# Mutating a minibinder against an N-acetyltransferase domain-containing protein

Target sequence: MTELTFRDALPADIPTMLMLSHAGDPRGSDTPPLDPASLEDPRYRAAFDAITADPNHRLIVAERSGEVVGTLQISILPGLPRFGMSRGLLENVHIRADQRGNGLGSAMVLWAIERCREAGCGIVQLTSNKVRLDAHRFYRKLGFEPSHEGFKLML

Starting binder sequence: GSNPNATTLVLIEEETYPIPGTDEEVTAQVYQNKKDKSYLMFVMSEVDEDKIEDLKGKIKDFALDVLAKLGLELNEKDEYQIKAML

Here is the predicted structure of the unmutated complex.
Amino acid sequence: MTELTFRDALPADIPTMLMLSHAGDPRGSDTPPLDPASLEDPRYRAAFDAITADPNHRLIVAERSGEVVGTLQISILPGLPRFGMSRGLLENVHIRADQRGNGLGSAMVLWAIERCREAGCGIVQLTSNKVRLDAHRFYRKLGFEPSHEGFKLML
Amino acid sequence: GSNPNATTLVLIEEETYPIPGTDEEVTAQVYQNKKDKSYLMFVMSEVDEDKIEDLKGKIKDFALDVLAKLGLELNEKDEYQIKAML
Repeated sequence: MTELTFRDALPADIPTMLMLSHAGDPRGSDTPPLDPASLEDPRYRAAFDAITADPNHRLIVAERSGEVVGTLQISILPGLPRFGMSRGLLENVHIRADQRGNGLGSAMVLWAIERCREAGCGIVQLTSNKVRLDAHRFYRKLGFEPSHEGFKLML
Repeated sequence: GSNPNATTLVLIEEETYPIPGTDEEVTAQVYQNKKDKSYLMFVMSEVDEDKIEDLKGKIKDFALDVLAKLGLELNEKDEYQIKAML
């Protein structure tokens, strides 16, 4: 019997979450090889602790049949305009490559949208790390509109 | 682990509909939430955006047929999911 579980990440999930992120790196084949020793860098645990200590942020893993196969971060962003409407932000959405096309991505993102609705958000937005047509089509089928441009400045 | 905020969905039905007159197919998966016993359906397609408008009626009818075979009634989440996939 196939089960999907969405839950808050635990510190033990950090290596798997990092591996999922590395596999989905937008640089594709130009991505430097993953150094396994880097997964033990204490800065990752410090970041994990900082995120999970803030009730406006959640690190999520998706499990299928006991394996962590997906991850994302949900952030609830308070806002002043529009009568104080809150916004949900989805980041670092990654699905293990062998799980694509079997409904996992849709299930995880729709689950995350519902969490934002329960938190009182009026909208949910995301930034996609992937420059791929299938990712663009995926989010549009879920009801997202690519209405804005994203700008990054490296510091 | 034991997390009160965890959600577990059990796959109870999966059907694939080869769309007549095309090389395209649509897959529907129905999950049941283990805790509250509600249902969630996902409808997945590789159909191009340019073709989806012509096929969305057939896809919706297929999705509703899957629910009907299971004796399920639509709820807000099922309607939301079907709408989001179309």

The target is an N-acetyltransferase domain-containing protein, or possibly one domain of it. The first strand of the 86-residue binder pairs with the backbone of target Thr2, Leu4 and Phe6. Its third strand rests on the target helix bearing Ser106, Ala107 and Leu110 and on the preceding loop around Asn102. A binder loop reaches target Arg140 and Lys141.

All structures and effects described here are computer predictions, not measurements. Each variant is made from the best design so far, the incumbent, and compared with it.

## The paired strand and surrounding contacts

Binder Leu9 pairs with the backbone of target Leu4 and rests against target Phe6. What follows from mutating leucine 9 to valine?

Result: The variant is disfavored by the calculation, and no reliable pose emerges. Valine suits strands, but it may be too short to cover Phe6.

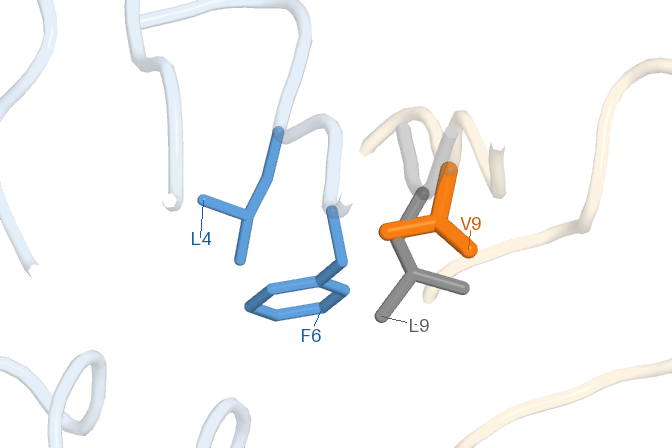
Leucine 9 to valine beside target Leu4 and Phe6, with the old side chain gray, the new one orange and target residues blue. Here and below, any dashes link polar atoms that lie close in one sampled model; a bond that most other predictions lack is treated as absent in the text.

Binder Ala6, in a loop, touches target Arg7, while Gln29, on the second strand, hydrogen-bonds to the backbone of target Asn102. How do alanine 6 to serine and glutamine 29 to lysine fare together?

Result: The pair is superior by the score and becomes the incumbent. Both contacts persist. Binder Phe42 gains target Gly103, while binder Tyr31 loses its hydrogen bond to target Arg64. Lysine may be a better partner for the backbone carbonyl, but either mutation could be responsible.

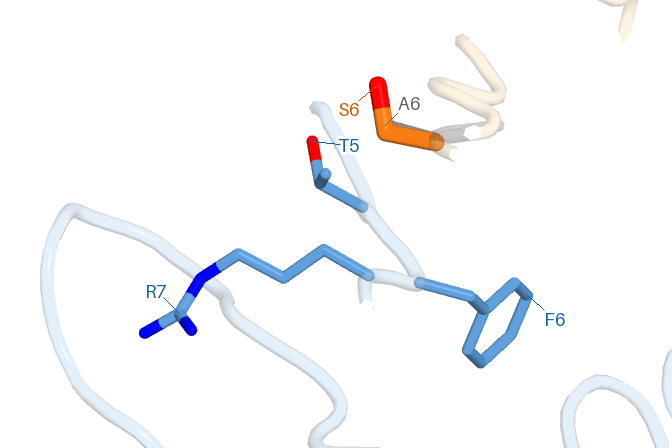
Alanine 6 to serine, with target Thr5, Phe6 and Arg7.

In the binder's loops, Lys34 forms a salt bridge with target Glu3, and the Val47 backbone hydrogen-bonds to target Lys141. What is the effect of lysine 34 to glutamate with valine 47 to leucine?

Result: This variant is inferior by the score. Leu47 keeps the backbone bond, and nearby strand contacts change: binder Leu11 gains packing with target Thr2 as Val10 leaves target Met1. Glu34 now puts a negative charge beside Glu3, and that repulsion is the likeliest cause, though it is not tested alone.

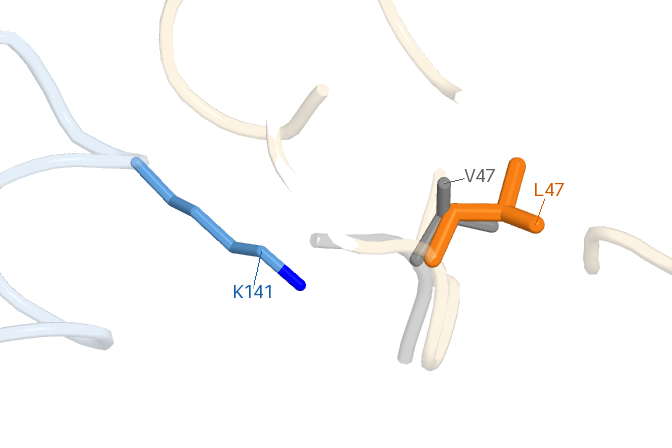
Valine 47 to leucine, with target Lys141.

Neither binder Asp48, in a loop, nor Glu79, in the second helix, has a consistent target contact. What happens with aspartate 48 to glutamate and glutamate 79 to methionine?

Result: The calculation favors the variant, and both mutations are carried forward. Glu48 only grazes target Arg137, and Met79 finds no lasting partner. Binder Gln81, however, now bonds to the backbone of target Lys141 and touches Leu142, while Leu11 again gains target Thr2 and Val10 loses Met1. The benefit may be indirect and cannot be assigned to either mutation.

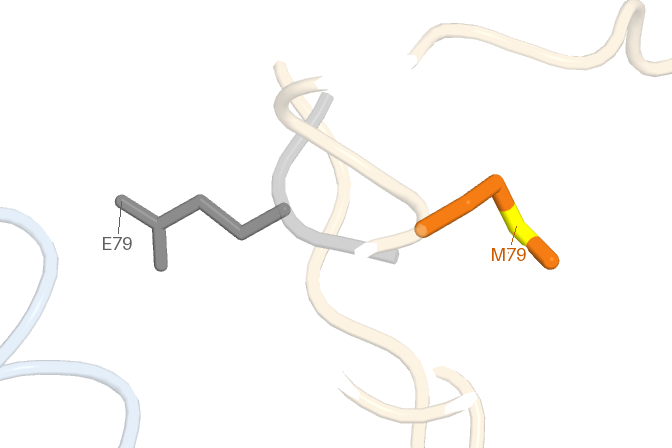
Glutamate 79 to methionine, with the old binder overlaid on the new pose and no target residue near enough to draw.

Binder Lys29 bonds to the backbone of target Asn102, and loop residue Ile52 brushes target Lys141. How does the design respond to lysine 29 to serine and isoleucine 52 to aspartate?

Result: It is far inferior by the score. Neither new residue holds a contact, and binder Leu40, Phe42 and Glu49 lose packing with target Leu110, Ser106 and Arg140, respectively. Serine is probably too short to reach Asn102, and a charge in place of isoleucine may unsettle the loop.

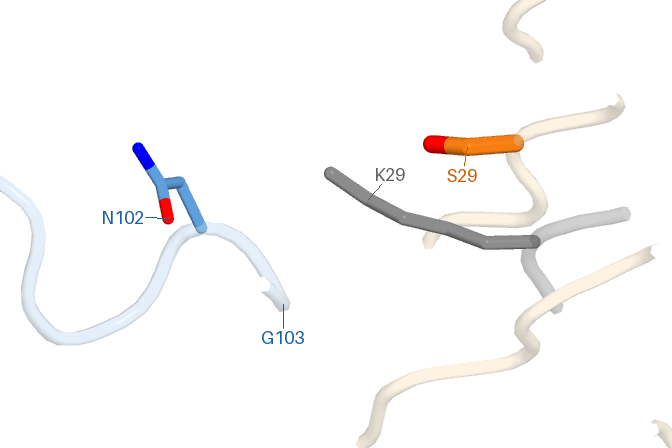
Lysine 29 to serine, with target Asn102 and Gly103.

## The helix face around target Leu110 and Trp111

Binder Leu40, on the third strand, lies against target Leu110. What does leucine 40 to glycine do?

Result: The calculation strongly disfavors it and cannot place the binder with confidence. Glycine removes a hydrophobic side chain and makes the strand more flexible, so both the interface and the fold may suffer.

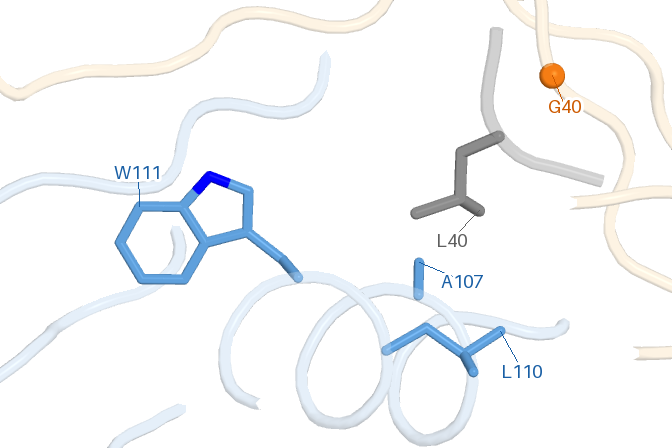
Leucine 40 to glycine, with target Ala107, Leu110 and Trp111.

Binder Thr7, on the first strand, pairs with the backbone of target Phe6 and both touches and hydrogen-bonds to Trp111. Binder Glu49, in a loop, lies against target Arg140 in a salt bridge. What comes of threonine 7 to valine with glutamate 49 to lysine?

Result: The variant is far inferior by the score, with no dependable pose. Valine has threonine's shape but lacks its hydroxyl, and lysine would face a like charge. Either could explain the loss.

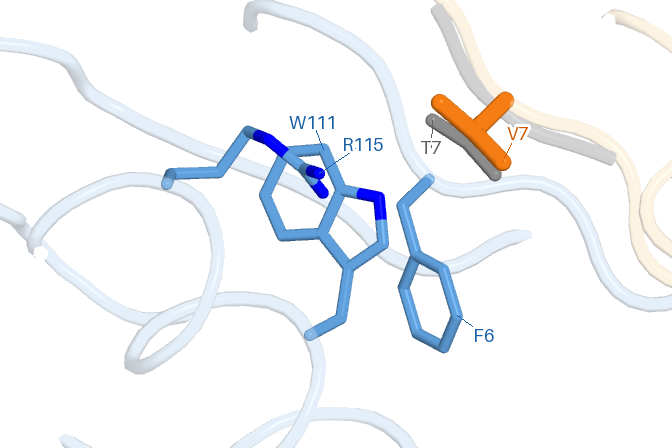
Threonine 7 to valine, with target Phe6, Trp111 and Arg115.

Binder Phe42, on the third strand, covers target Gly103, Ser106, Ala107 and Leu110. The backbone of binder loop residue Ser45 bonds to target Lys141. How do phenylalanine 42 to methionine and serine 45 to threonine compare with the incumbent?

Result: They are disfavored by the calculation. Both positions keep their partners, but binder Leu40 and Gln81 lose target Leu110, and Gln81 also loses its bond to Lys141. Flexible methionine or branched threonine may support the surrounding packing less well.

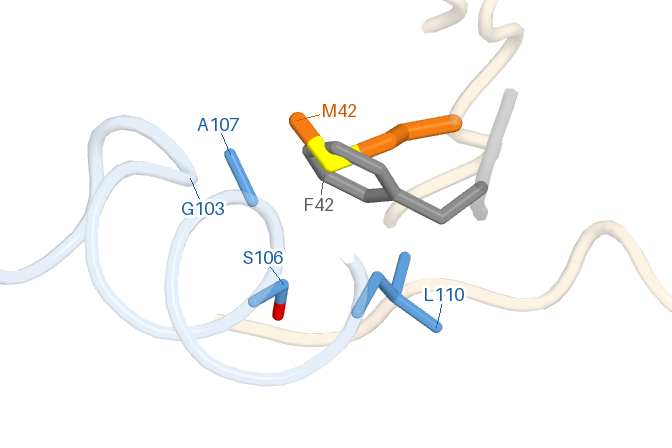
Phenylalanine 42 to methionine, with target Gly103, Ser106, Ala107 and Leu110.

## The binder's third strand and the loop facing target Lys141

Binder Glu49 makes the salt bridge with target Arg140, and Tyr80, in the second helix, lightly touches target Leu110. What follows from glutamate 49 to tyrosine and tyrosine 80 to arginine?

Result: The pair is strongly disfavored by the calculation, and its pose is uncertain. Losing the salt bridge would fit both replacements of Glu49, but each comes with another mutation. Here, arginine may also sit poorly beside a leucine.

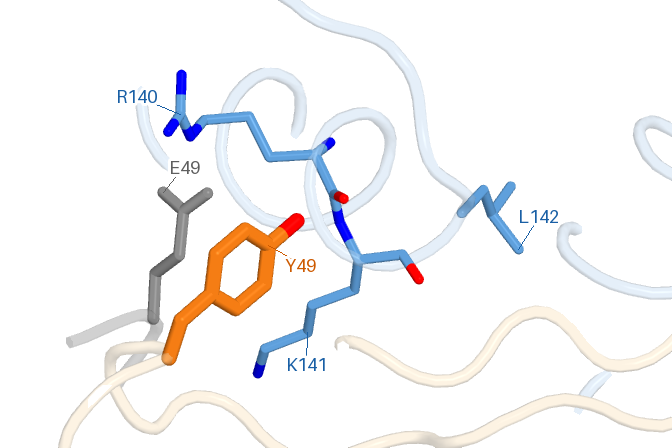
Glutamate 49 to tyrosine, overlaid on the earlier design's pose, with target Arg140, Lys141 and Leu142.

Binder Lys51 sits in a loop without a regular target partner. What is the effect of lysine 51 to tyrosine?

Result: Superior by the score, this variant becomes the incumbent. Tyr51 only skims target Lys141, but the pose shifts. Binder Met41 now lies against target Ala107, Leu110 and Trp111, while Leu40 leaves Leu110 and Phe42 leaves Gly103 and Ser106. Removing a positive charge near a basic patch may permit this arrangement, since the ring's own contact explains little.

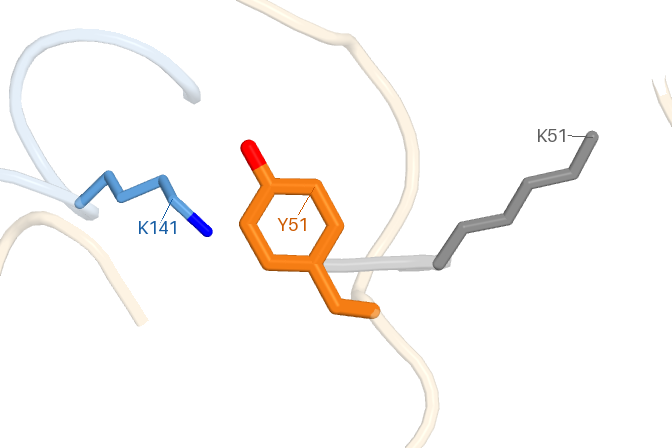
Lysine 51 to tyrosine beside target Lys141, with the old binder overlaid on the new pose.

Binder Val43, on the third strand, touches target Ser106 and Ala107. How does valine 43 to proline fare?

Result: It is far inferior by the score and yields no trustworthy pose. Proline lacks a backbone amide hydrogen and restricts backbone angles, so it probably distorts the strand.

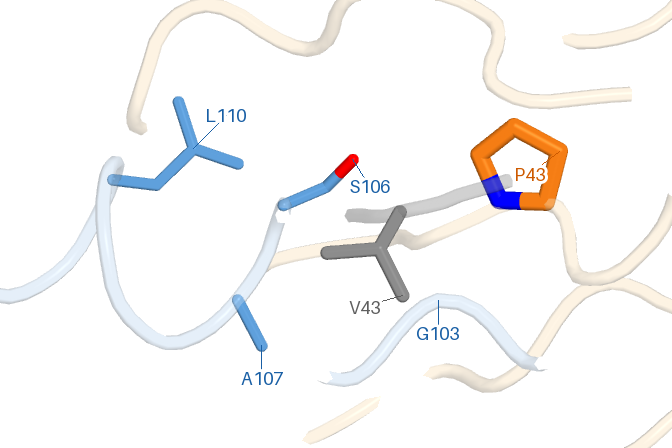
Valine 43 to proline, overlaid on the earlier design's pose, with target Gly103, Ser106, Ala107 and Leu110.

Binder loop residue Glu46 hydrogen-bonds to the backbone of target Gly101, Asn102, Gly103 and Ser106 and to the Ser106 side chain, and it touches Phe138. Binder Val47 grazes target Arg137. What happens with glutamate 46 to methionine and valine 47 to isoleucine?

Result: The calculation strongly disfavors the variant. Both new residues merely brush Lys141, and Ile47 still grazes Arg137. The pose shifts, with binder Met41 leaving the target helix and Phe42 returning to it. Methionine cannot reproduce the carboxylate's hydrogen bonds, which probably matters more than the conservative mutation beside it.

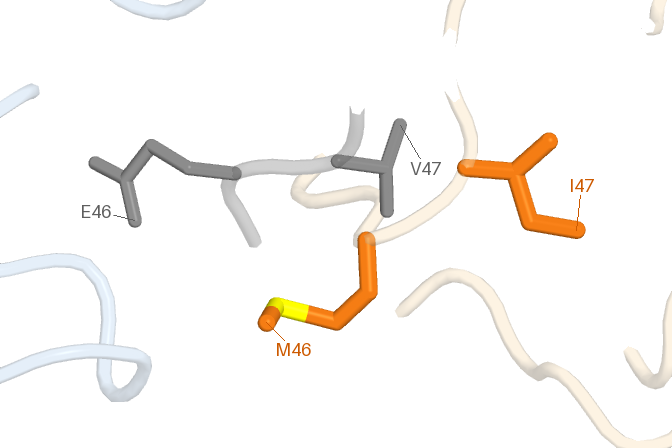
Glutamate 46 to methionine and valine 47 to isoleucine, with the old binder overlaid on the new pose and no target residue near enough to draw.

## The target's N-terminal edge and Arg137

Binder Ile12, on the first strand, makes no sustained contact with the target. What does isoleucine 12 to valine do?

Result: The variant is far inferior by the score, and its placement is unreliable. The contacts do not explain this, though Ile12 may support the binder's own fold.

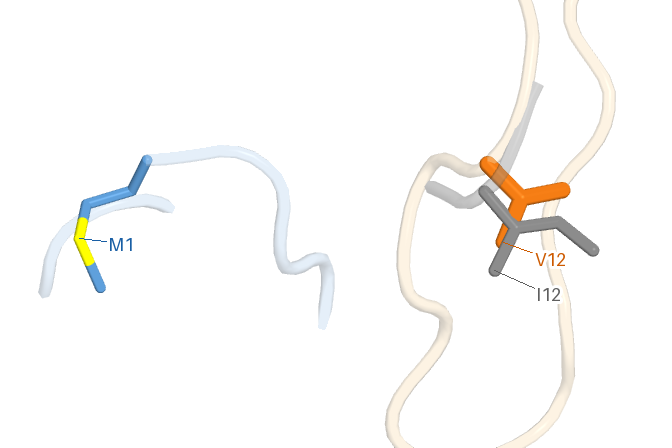
Isoleucine 12 to valine, with target Met1.

Binder Lys34 forms its salt bridge with target Glu3, and the Glu48 backbone bonds to target Arg137. How does the design respond to lysine 34 to arginine with glutamate 48 to tryptophan?

Result: It is strongly disfavored by the calculation, with no clear pose. Arginine preserves the charge, whereas tryptophan adds bulk and removes an acid near basic target residues, making it the likelier cause.

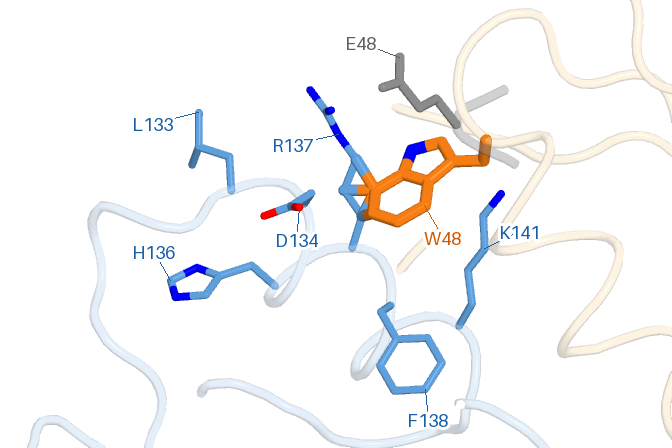
Glutamate 48 to tryptophan, with target residues including Arg137, Phe138 and Lys141.

On the binder's first strand, Val10 lightly touches target Thr2 and Glu3, and Leu11 pairs with the Thr2 backbone. What comes of valine 10 to glutamine and leucine 11 to tyrosine?

Result: By the score the pair is far inferior, and no confident arrangement is found. Glutamine favors strands less than valine does, and tyrosine may crowd its neighbors, so either could disturb the pairing.

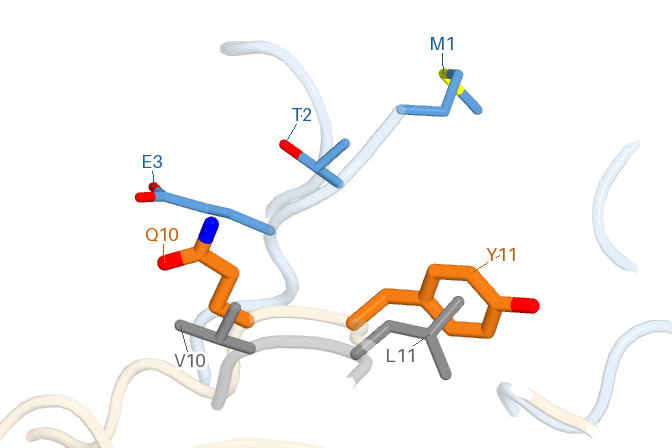
Valine 10 to glutamine and leucine 11 to tyrosine, with target Met1, Thr2 and Glu3.

Binder Lys34 still pairs with target Glu3. What does lysine 34 to arginine do alone?

Result: The variant is about level by the score, and the incumbent stays. Arg34 keeps the salt bridge, suggesting that either positive residue serves. The earlier loss with this mutation therefore points to tryptophan 48, alone or in combination.

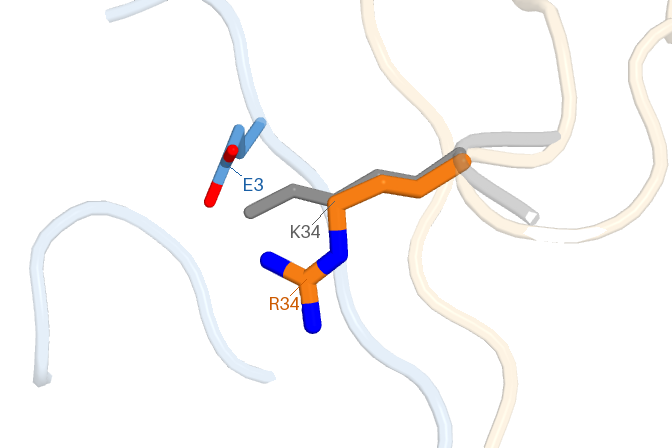
Lysine 34 to arginine, with target Glu3.

## The whole interface

The best design carries alanine 6 to serine, glutamine 29 to lysine, aspartate 48 to glutamate, lysine 51 to tyrosine and glutamate 79 to methionine. It is far superior to the start by the score, and its interface is predicted with confidence.

Its sequence: GSNPNSTTLVLIEEETYPIPGTDEEVTAKVYQNKKDKSYLMFVMSEVEEDYIEDLKGKIKDFALDVLAKLGLELNEKDMYQIKAML

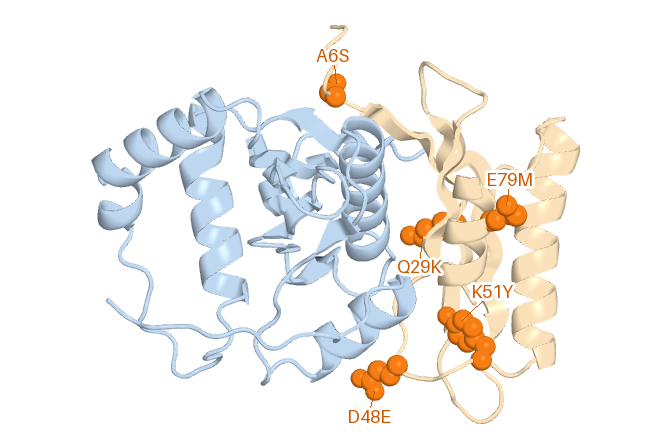
The final complex, with the target pale blue, the binder pale orange and side chains that differ from the start as orange spheres.

The predictions favor a binder whose Thr7, Leu9 and Leu11 pair with the target's N-terminal strand, with a hydroxyl at position 7 for target Trp111 and leucine's reach at 9 for Phe6. Hydrophobic binder residues Met41, Val43 and Tyr80 cover the helix around target Leu110.

Among polar contacts, they favor a long hydrogen-bond donor at binder position 29 for target Asn102, a positive charge at 34 for Glu3, and a carboxylate at 46 for the backbone around Gly101 to Ser106. The binder's acidic loop also meets target Arg137 through the Glu48 backbone and an Asp50 salt bridge, with tyrosine preferred to lysine at 51. Several of these preferences rest on paired mutations or modelled contacts alone.

The predictions disfavor glycine at binder position 40, proline at 43 and shortening to valine at 9 or 12, and probably also an acid at 34 or a bulky aromatic at 48.